# Side-chain replacements in a minibinder against a putative Acidovorax transcriptional regulator

The binder covered an exposed β-strand on the target, a putative transcriptional regulator from an unclassified Acidovorax, together with the loop before it, the helices after it and a neighbouring patch of aliphatic and aromatic side chains. This 73-residue minibinder paired its second strand with that target strand, backbone to backbone. All structures and changes in binding described here were computed, not measured.

Target sequence: MGDGADVLHDDVVIGYISLSREWVTRRLKITRHEDLRFIHGYGDSMSDTFEDGDILLVNSGARDPSQADGVYVLEAGHRVFIKRVTERFDGSFEVSSDNPKVKMVDILDGNSQIEVRGRVVWVWKGKKL

Starting binder: SKAYQSVKEVDGEIRIWMINLDKKKALDIADVYVDEDPNVHPNEEYRKMSKKERIEDLKKHDPELYELLKKLQ

Each variant was built on, and compared with, the best design so far, called the reference.

1. The replacement Asn39→Glu was made in the binder's fourth strand, where asparagine paired with the backbone of target Ser20 and lay against Trp23. The predicted outcome for binding was essentially no change, and the reference stayed. Glutamate kept the tryptophan contact but lost the pairing, which suggests that this link contributed little on balance.

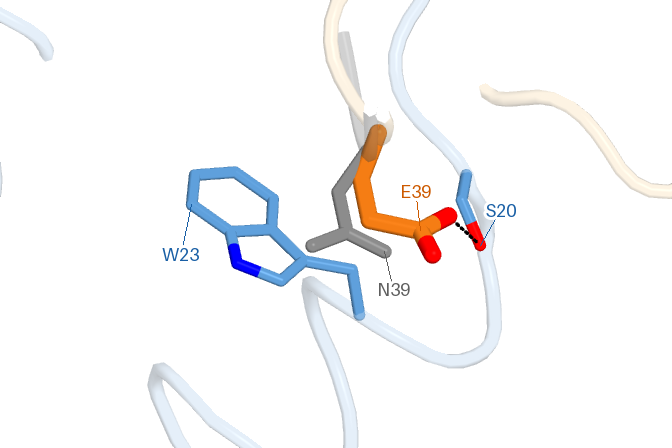
Asn39→Glu beside target Ser20 and Trp23, with the old side chain in gray, the new one in orange and target residues in blue. In every panel, a dashed line is a polar contact in that particular model; the text goes by what most predictions agree on, which may be fewer bonds.

2. Val32→Ile enlarged a third-strand side chain that rested on target Ile55. With this engineered in, the target was expected to find the binder much the same partner, and valine stayed. Isoleucine met the same residue, so its extra carbon apparently bought nothing.

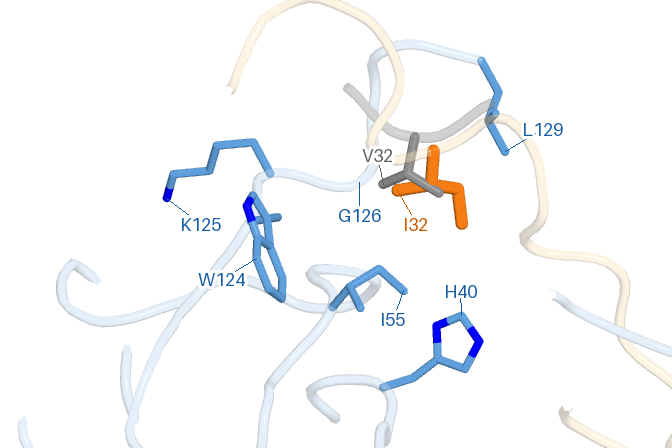
Val32→Ile among target residues including His40, Ile55 and Trp124.

3. Val34→Ala trimmed a third-strand residue that had no consistent contact with the target. Once it was made, the modelled interaction remained about that of the reference, which was retained. Alanine only grazed target Trp124, and binder Lys23 lost its salt bridge to target Asp11. In this arrangement there was probably little valine packing to lose.

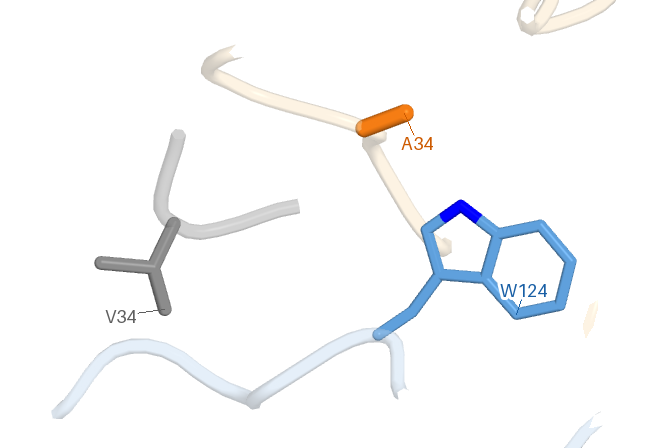
Val34→Ala near target Trp124, with the old binder laid onto the new pose.

4. Val32→Thr put a hydroxyl in place of a methyl on the side chain touching target Ile55. The computed outcome was an improvement, and this variant became the reference. Threonine held no steady contact itself, but binder His41 gained packing against target Tyr16 and Ile17 and a hydrogen bond to the Ser18 backbone. Since isoleucine had been neutral here, the benefit may have come from an adjustment of nearby strands around the more polar residue.

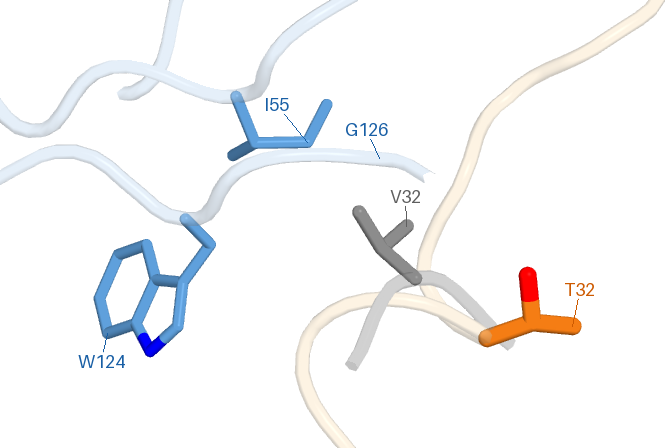
Val32→Thr with target Ile55, Trp124 and Gly126.

5. Trp17→Phe in the second strand and Tyr46→Glu in the first helix replaced two aromatics that leaned on target Tyr16. With both built in, the binder was predicted to be a tighter partner, and both were carried forward. Each new residue still touched Tyr16, and Glu46 also hydrogen-bonded to its backbone, while binder Lys23 gained a main-chain bond with target Asp11. Less crowding or the added polar links could have helped, but neither replacement was tested alone.

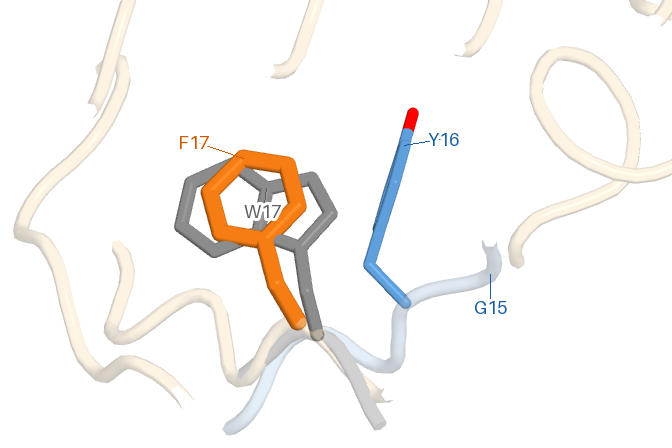
Trp17→Phe beside target Gly15 and Tyr16.

6. Arg54→Leu altered a second-helix residue lying against target Ile14. Once it was made, the predicted interaction was severely undermined, and arginine was kept. The variant could not be placed reliably on the target, so there were no new contacts to interpret. Leucine presumably lacked the reach and hydrogen-bonding ability that suited arginine to a site beside the target backbone.

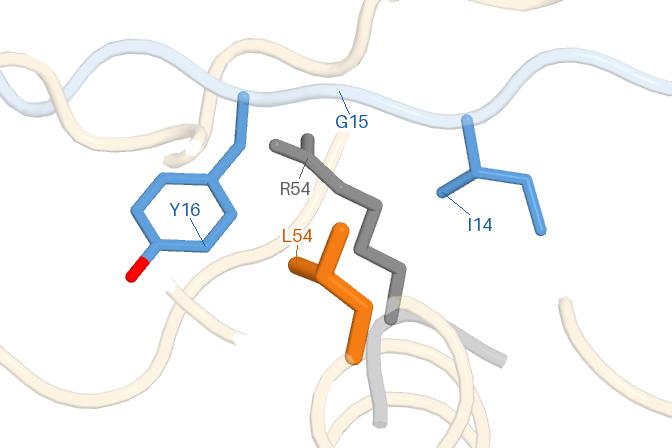
Arg54→Leu near target Ile14, Gly15 and Tyr16, with the variant laid onto the earlier design's pose.

7. Leu69→Val shortened a third-helix side chain that brushed target Leu8. The outcome for modelled binding was a decline, leaving the reference in place. Valine actually engaged Leu8 more fully, but binder Val34 and Leu58 lost their contacts with target Ile55 and Ile14, respectively. A β-branched residue suits a helix less well and may have disturbed the binder's own packing.

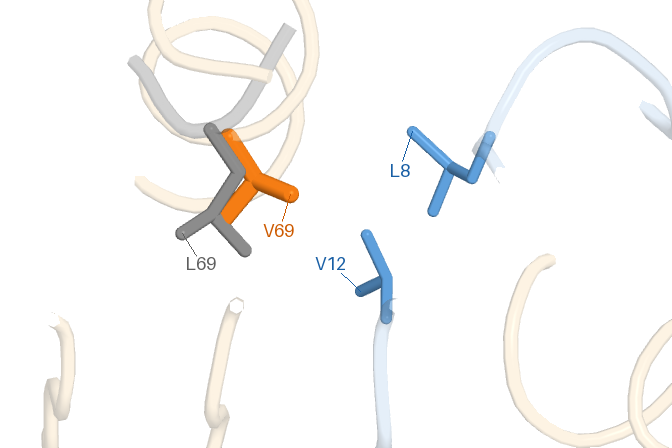
Leu69→Val with target Leu8 and Val12.

8. Gln5→Glu was combined with Glu46→Phe. The first-strand glutamine had touched target Arg37 and Phe38 and bonded to the Phe38 backbone, while Glu46 had touched target Tyr16 and bonded to its backbone. The target was expected to find this a far looser partner, and the pair was dropped. Glu5 formed a salt bridge with Arg37, and Phe46 lay against target Tyr16 and Ser18, but both hydrogen bonds disappeared. Their loss probably outweighed the gains, although the cost could not be divided between the replacements.

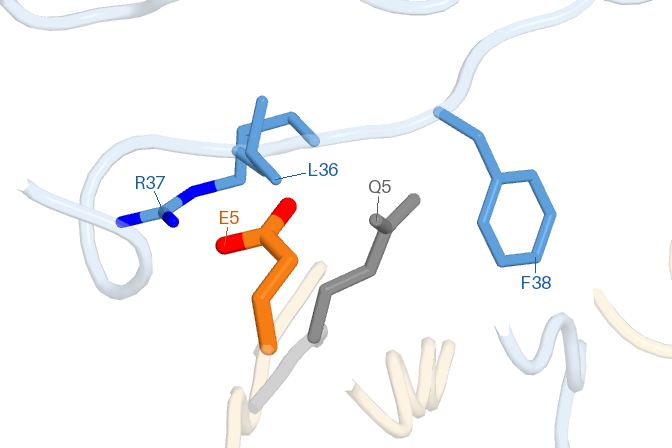
Gln5→Glu beside target Leu36, Arg37 and Phe38.

9. His41→Tyr changed a fourth-strand residue whose backbone paired with target Ser18. With tyrosine in place, the computed interaction was weakened, so histidine stayed. The pairing survived, but other contacts were reshuffled, with binder Ile16 leaving target Leu36 and binder Lys23 losing its main-chain bond to target Asp11. The local contacts did not explain the decline.

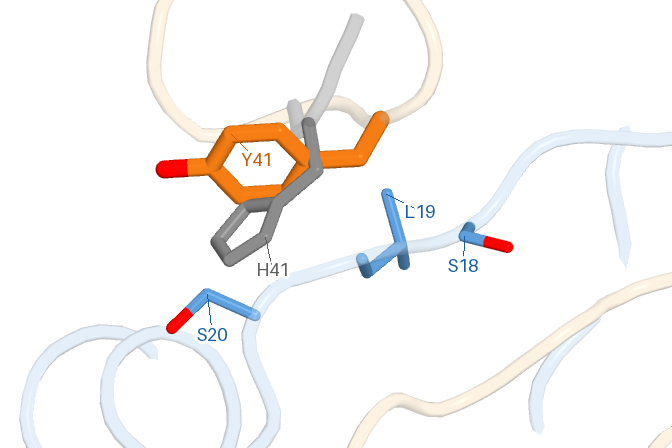
His41→Tyr alongside target Ser18, Leu19 and Ser20.

10. Gln5→Tyr and Glu9→Asp were made together in the first strand, where glutamine contacted target Arg37 and Phe38 and glutamate formed a salt bridge with target Arg21. The predicted outcome was a steep decline, and neither was kept. Asp9 preserved the bridge, but Tyr5 touched only Arg37, the binder shifted, and its Met18 lost backbone pairing with target Gly15. Both variants lacking Gln5 had lost the Phe38 hydrogen bond, which implicates that amide without isolating it.

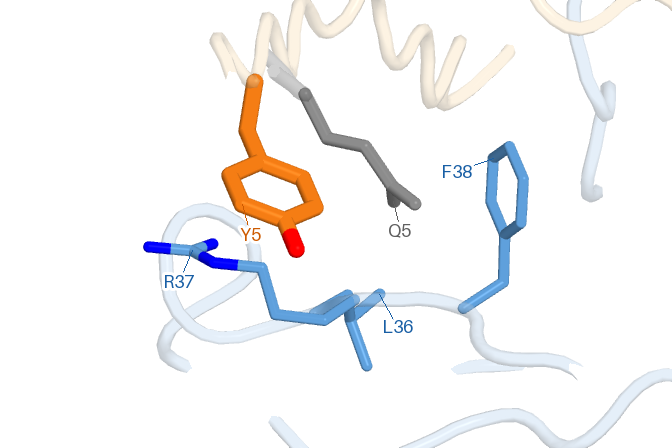
Gln5→Tyr beside target Leu36, Arg37 and Phe38.

11. Asp37→Ala removed a loop carboxylate that sat against target Trp124 and hydrogen-bonded to it. So engineered, the binder was modelled as a much looser partner, and the reference stood. Alanine touched target Trp23 instead, and binder His41 lost its pairing with target Ser18. The aspartate had probably helped to position the loop and the following strand through a bond that a methyl group cannot make.

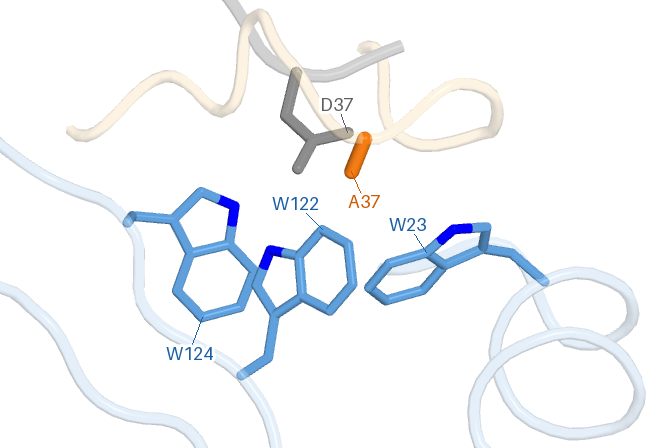
Asp37→Ala with target Trp23, Trp122 and Trp124.

12. Asn43→Asp placed a charge on a loop residue in only glancing contact with target Tyr16 and Ile17. Once it was made, the predicted interaction was badly undermined, and asparagine was retained. Aspartate found no lasting partner, the pose moved, and binder Gln5 and Val7 lost packing against target Phe38 and His33, respectively. The charge, or the loss of a hydrogen-bond donor, may have unsettled the loop.

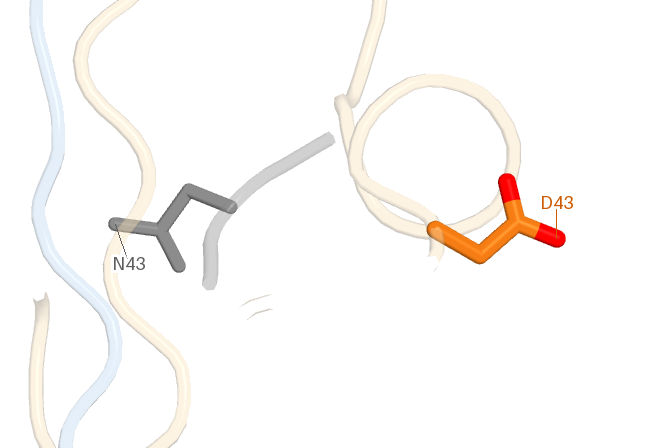
Asn43→Asp, with the old binder laid onto the new pose and no target residue close enough to be drawn.

13. Lys51→Ile was made in the second helix, where lysine hydrogen-bonded to the backbone of target His9, Asp10 and Val12. The outcome was a large decline in computed binding, and the variant was set aside. Isoleucine rested against target Asp10 and Ile14 but made none of those bonds. An amino group on a long arm suits the carbonyls of an acidic loop, and hydrophobic contact was apparently a poor substitute.

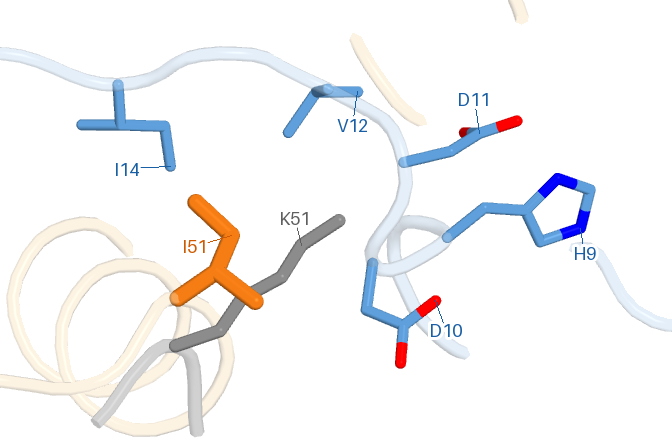
Lys51→Ile with target His9, Asp10, Asp11, Val12 and Ile14.

14. Pro38→Gly changed a residue at the start of the fourth strand that had no regular contact with the target. The target was predicted to find this a tighter partner, and it became the reference. Glycine merely skimmed target Trp23 and Trp122, but the surrounding interface reorganized. Binder Ile29 gained target Phe38 and Trp124, while binder Asp37 lost its bond to Trp124. Binder Asp31, Thr32 and Val34 now paired with the target backbone along Tyr16, Ser18 and Ser20, taking over from the fourth strand. Removing the rigid proline ring plausibly allowed this arrangement.

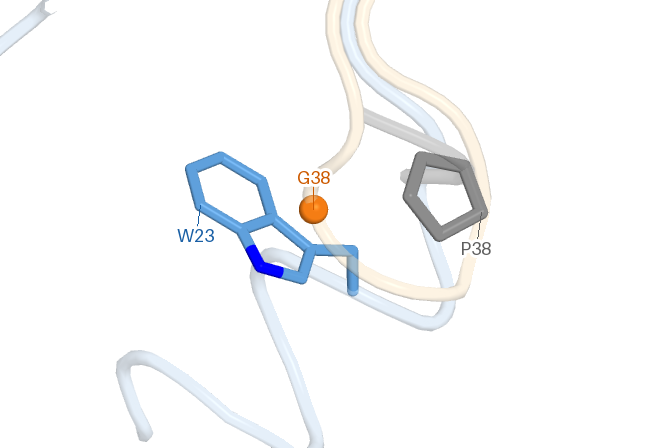
Pro38→Gly near target Trp23, with the old binder laid onto the new pose.

15. Phe17→Tyr came with Val34→Asp. Phenylalanine lay against target Tyr16, while valine now nestled among target Ile17, Leu19, Trp23 and Trp122 and paired with Ser18 and Ser20. Once both were made, the modelled interaction was greatly weakened, and neither was carried forward. Binder Tyr17 kept its contact, but Asp34 retained only Trp23. A carboxylate in a hydrophobic pocket was the likelier cause, though the tyrosine may have contributed.

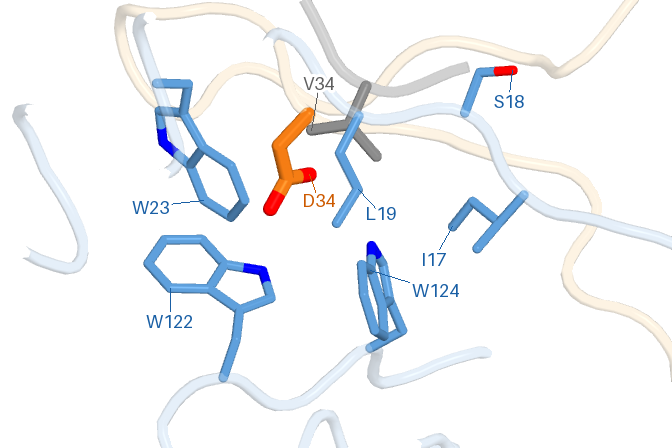
Val34→Asp among target residues including Ile17, Leu19, Trp23 and Trp122.

16. Asp35→Asn neutralized a third-strand residue at the fringe of target Ser20 and Trp23. The outcome for predicted binding was a sharp decline, so aspartate stayed. Asparagine made the same faint contacts, but binder Asp31 lost its pairing with target Tyr16, and binder Ile29 and Ala30 left target Trp124 and Gly15. The effect seemed indirect, since the residue's own contacts did not account for it.

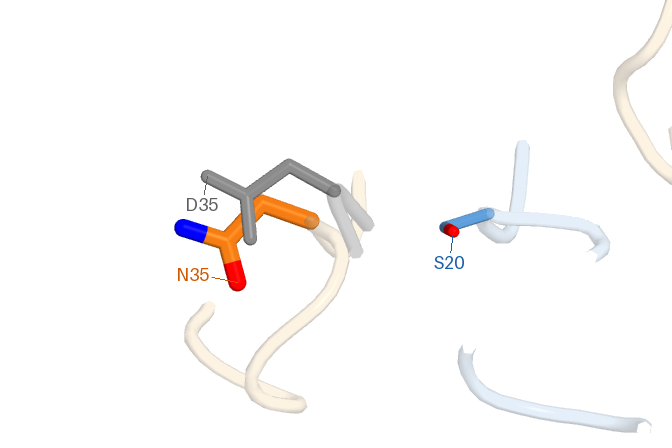
Asp35→Asn near target Ser20.

17. Tyr33→Thr removed a third-strand ring that lay over target Ser18. With threonine engineered in, the binder was expected to be a far looser partner, and the reference was unchanged. The shorter side chain hardly reached Ser18, binder Glu46 lost its bond to the target Tyr16 backbone, and binder Ile29 and Ala30 again lost packing. The ring may have braced this part of the binder as well as covering the serine.

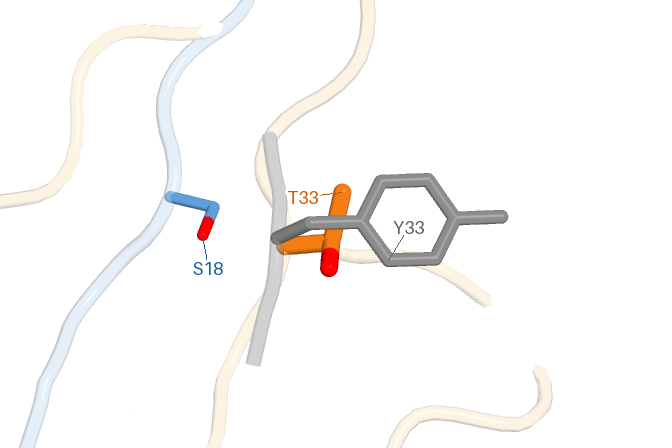
Tyr33→Thr beside target Ser18.

18. Leu27→Ala in a loop and Asp57→Glu in the second helix changed residues in marginal contact with target His40 and Tyr16, respectively. Once they were made, the computed interaction was weakened, and the pair was not adopted. Alanine still just reached His40, while binder Glu57 and Met49 settled against Tyr16. These added contacts did not explain the result, and neither replacement could be singled out.

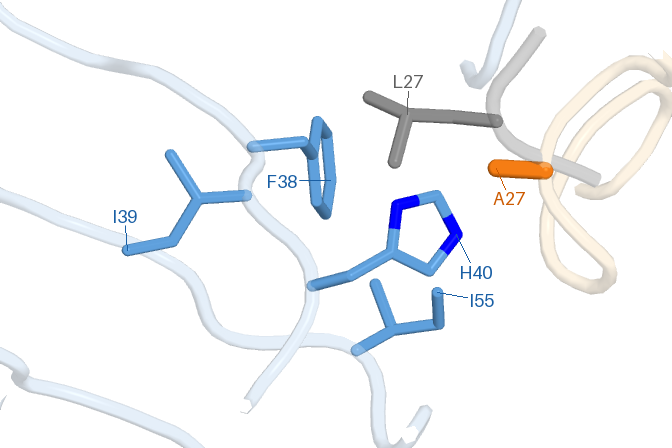
Leu27→Ala with target Phe38, Ile39, His40 and Ile55.

The best design overall was variant 14, which carried Trp17→Phe, Val32→Thr, Pro38→Gly and Tyr46→Glu. It was predicted to bind far better than the starting design, and its interface was modelled with confidence.

Final binder: SKAYQSVKEVDGEIRIFMINLDKKKALDIADTYVDEDGNVHPNEEERKMSKKERIEDLKKHDPELYELLKKLQ

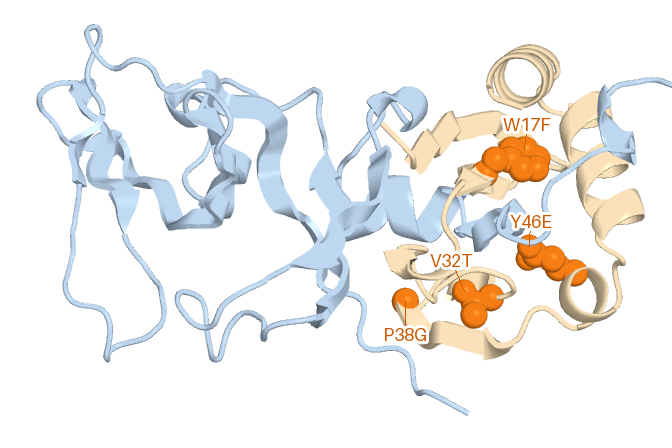
The whole final complex, with the target in pale blue, the binder in pale orange and the side chains that differ from the start as orange spheres.

Taken together, the predictions favored a binder that paired with the target strand from Val13 onward along both edges, through binder residues 14, 16, 18 and 20 on one side and 31, 32 and 34 on the other. In that arrangement, hydrophobic Ile29 and Val34 covered the patch around target Ile17 and the tryptophans. The preferred supporting residues were threonine at binder position 32, tyrosine at 33, aspartate at 35 and glycine at 38, although their side chains made only modest contact, if any.

They also favored polar side chains able to reach the target backbone: most clearly Lys51 at the acidic loop, along with Arg54 at target Ile14. On the evidence of paired replacements only, the same held for Gln5 at target Phe38 and for Glu46, accompanied by Phe17, at target Tyr16.

The predictions argued against nonpolar replacements for binder Asp37, Lys51 or Arg54, against tyrosine at 41 or valine at 69, and probably against a charge in the pocket occupied by Val34. Even exchanges between acid and amide at binder positions 35 and 43 carried a large predicted cost, so a residue at the edge of the interface was not necessarily free to change.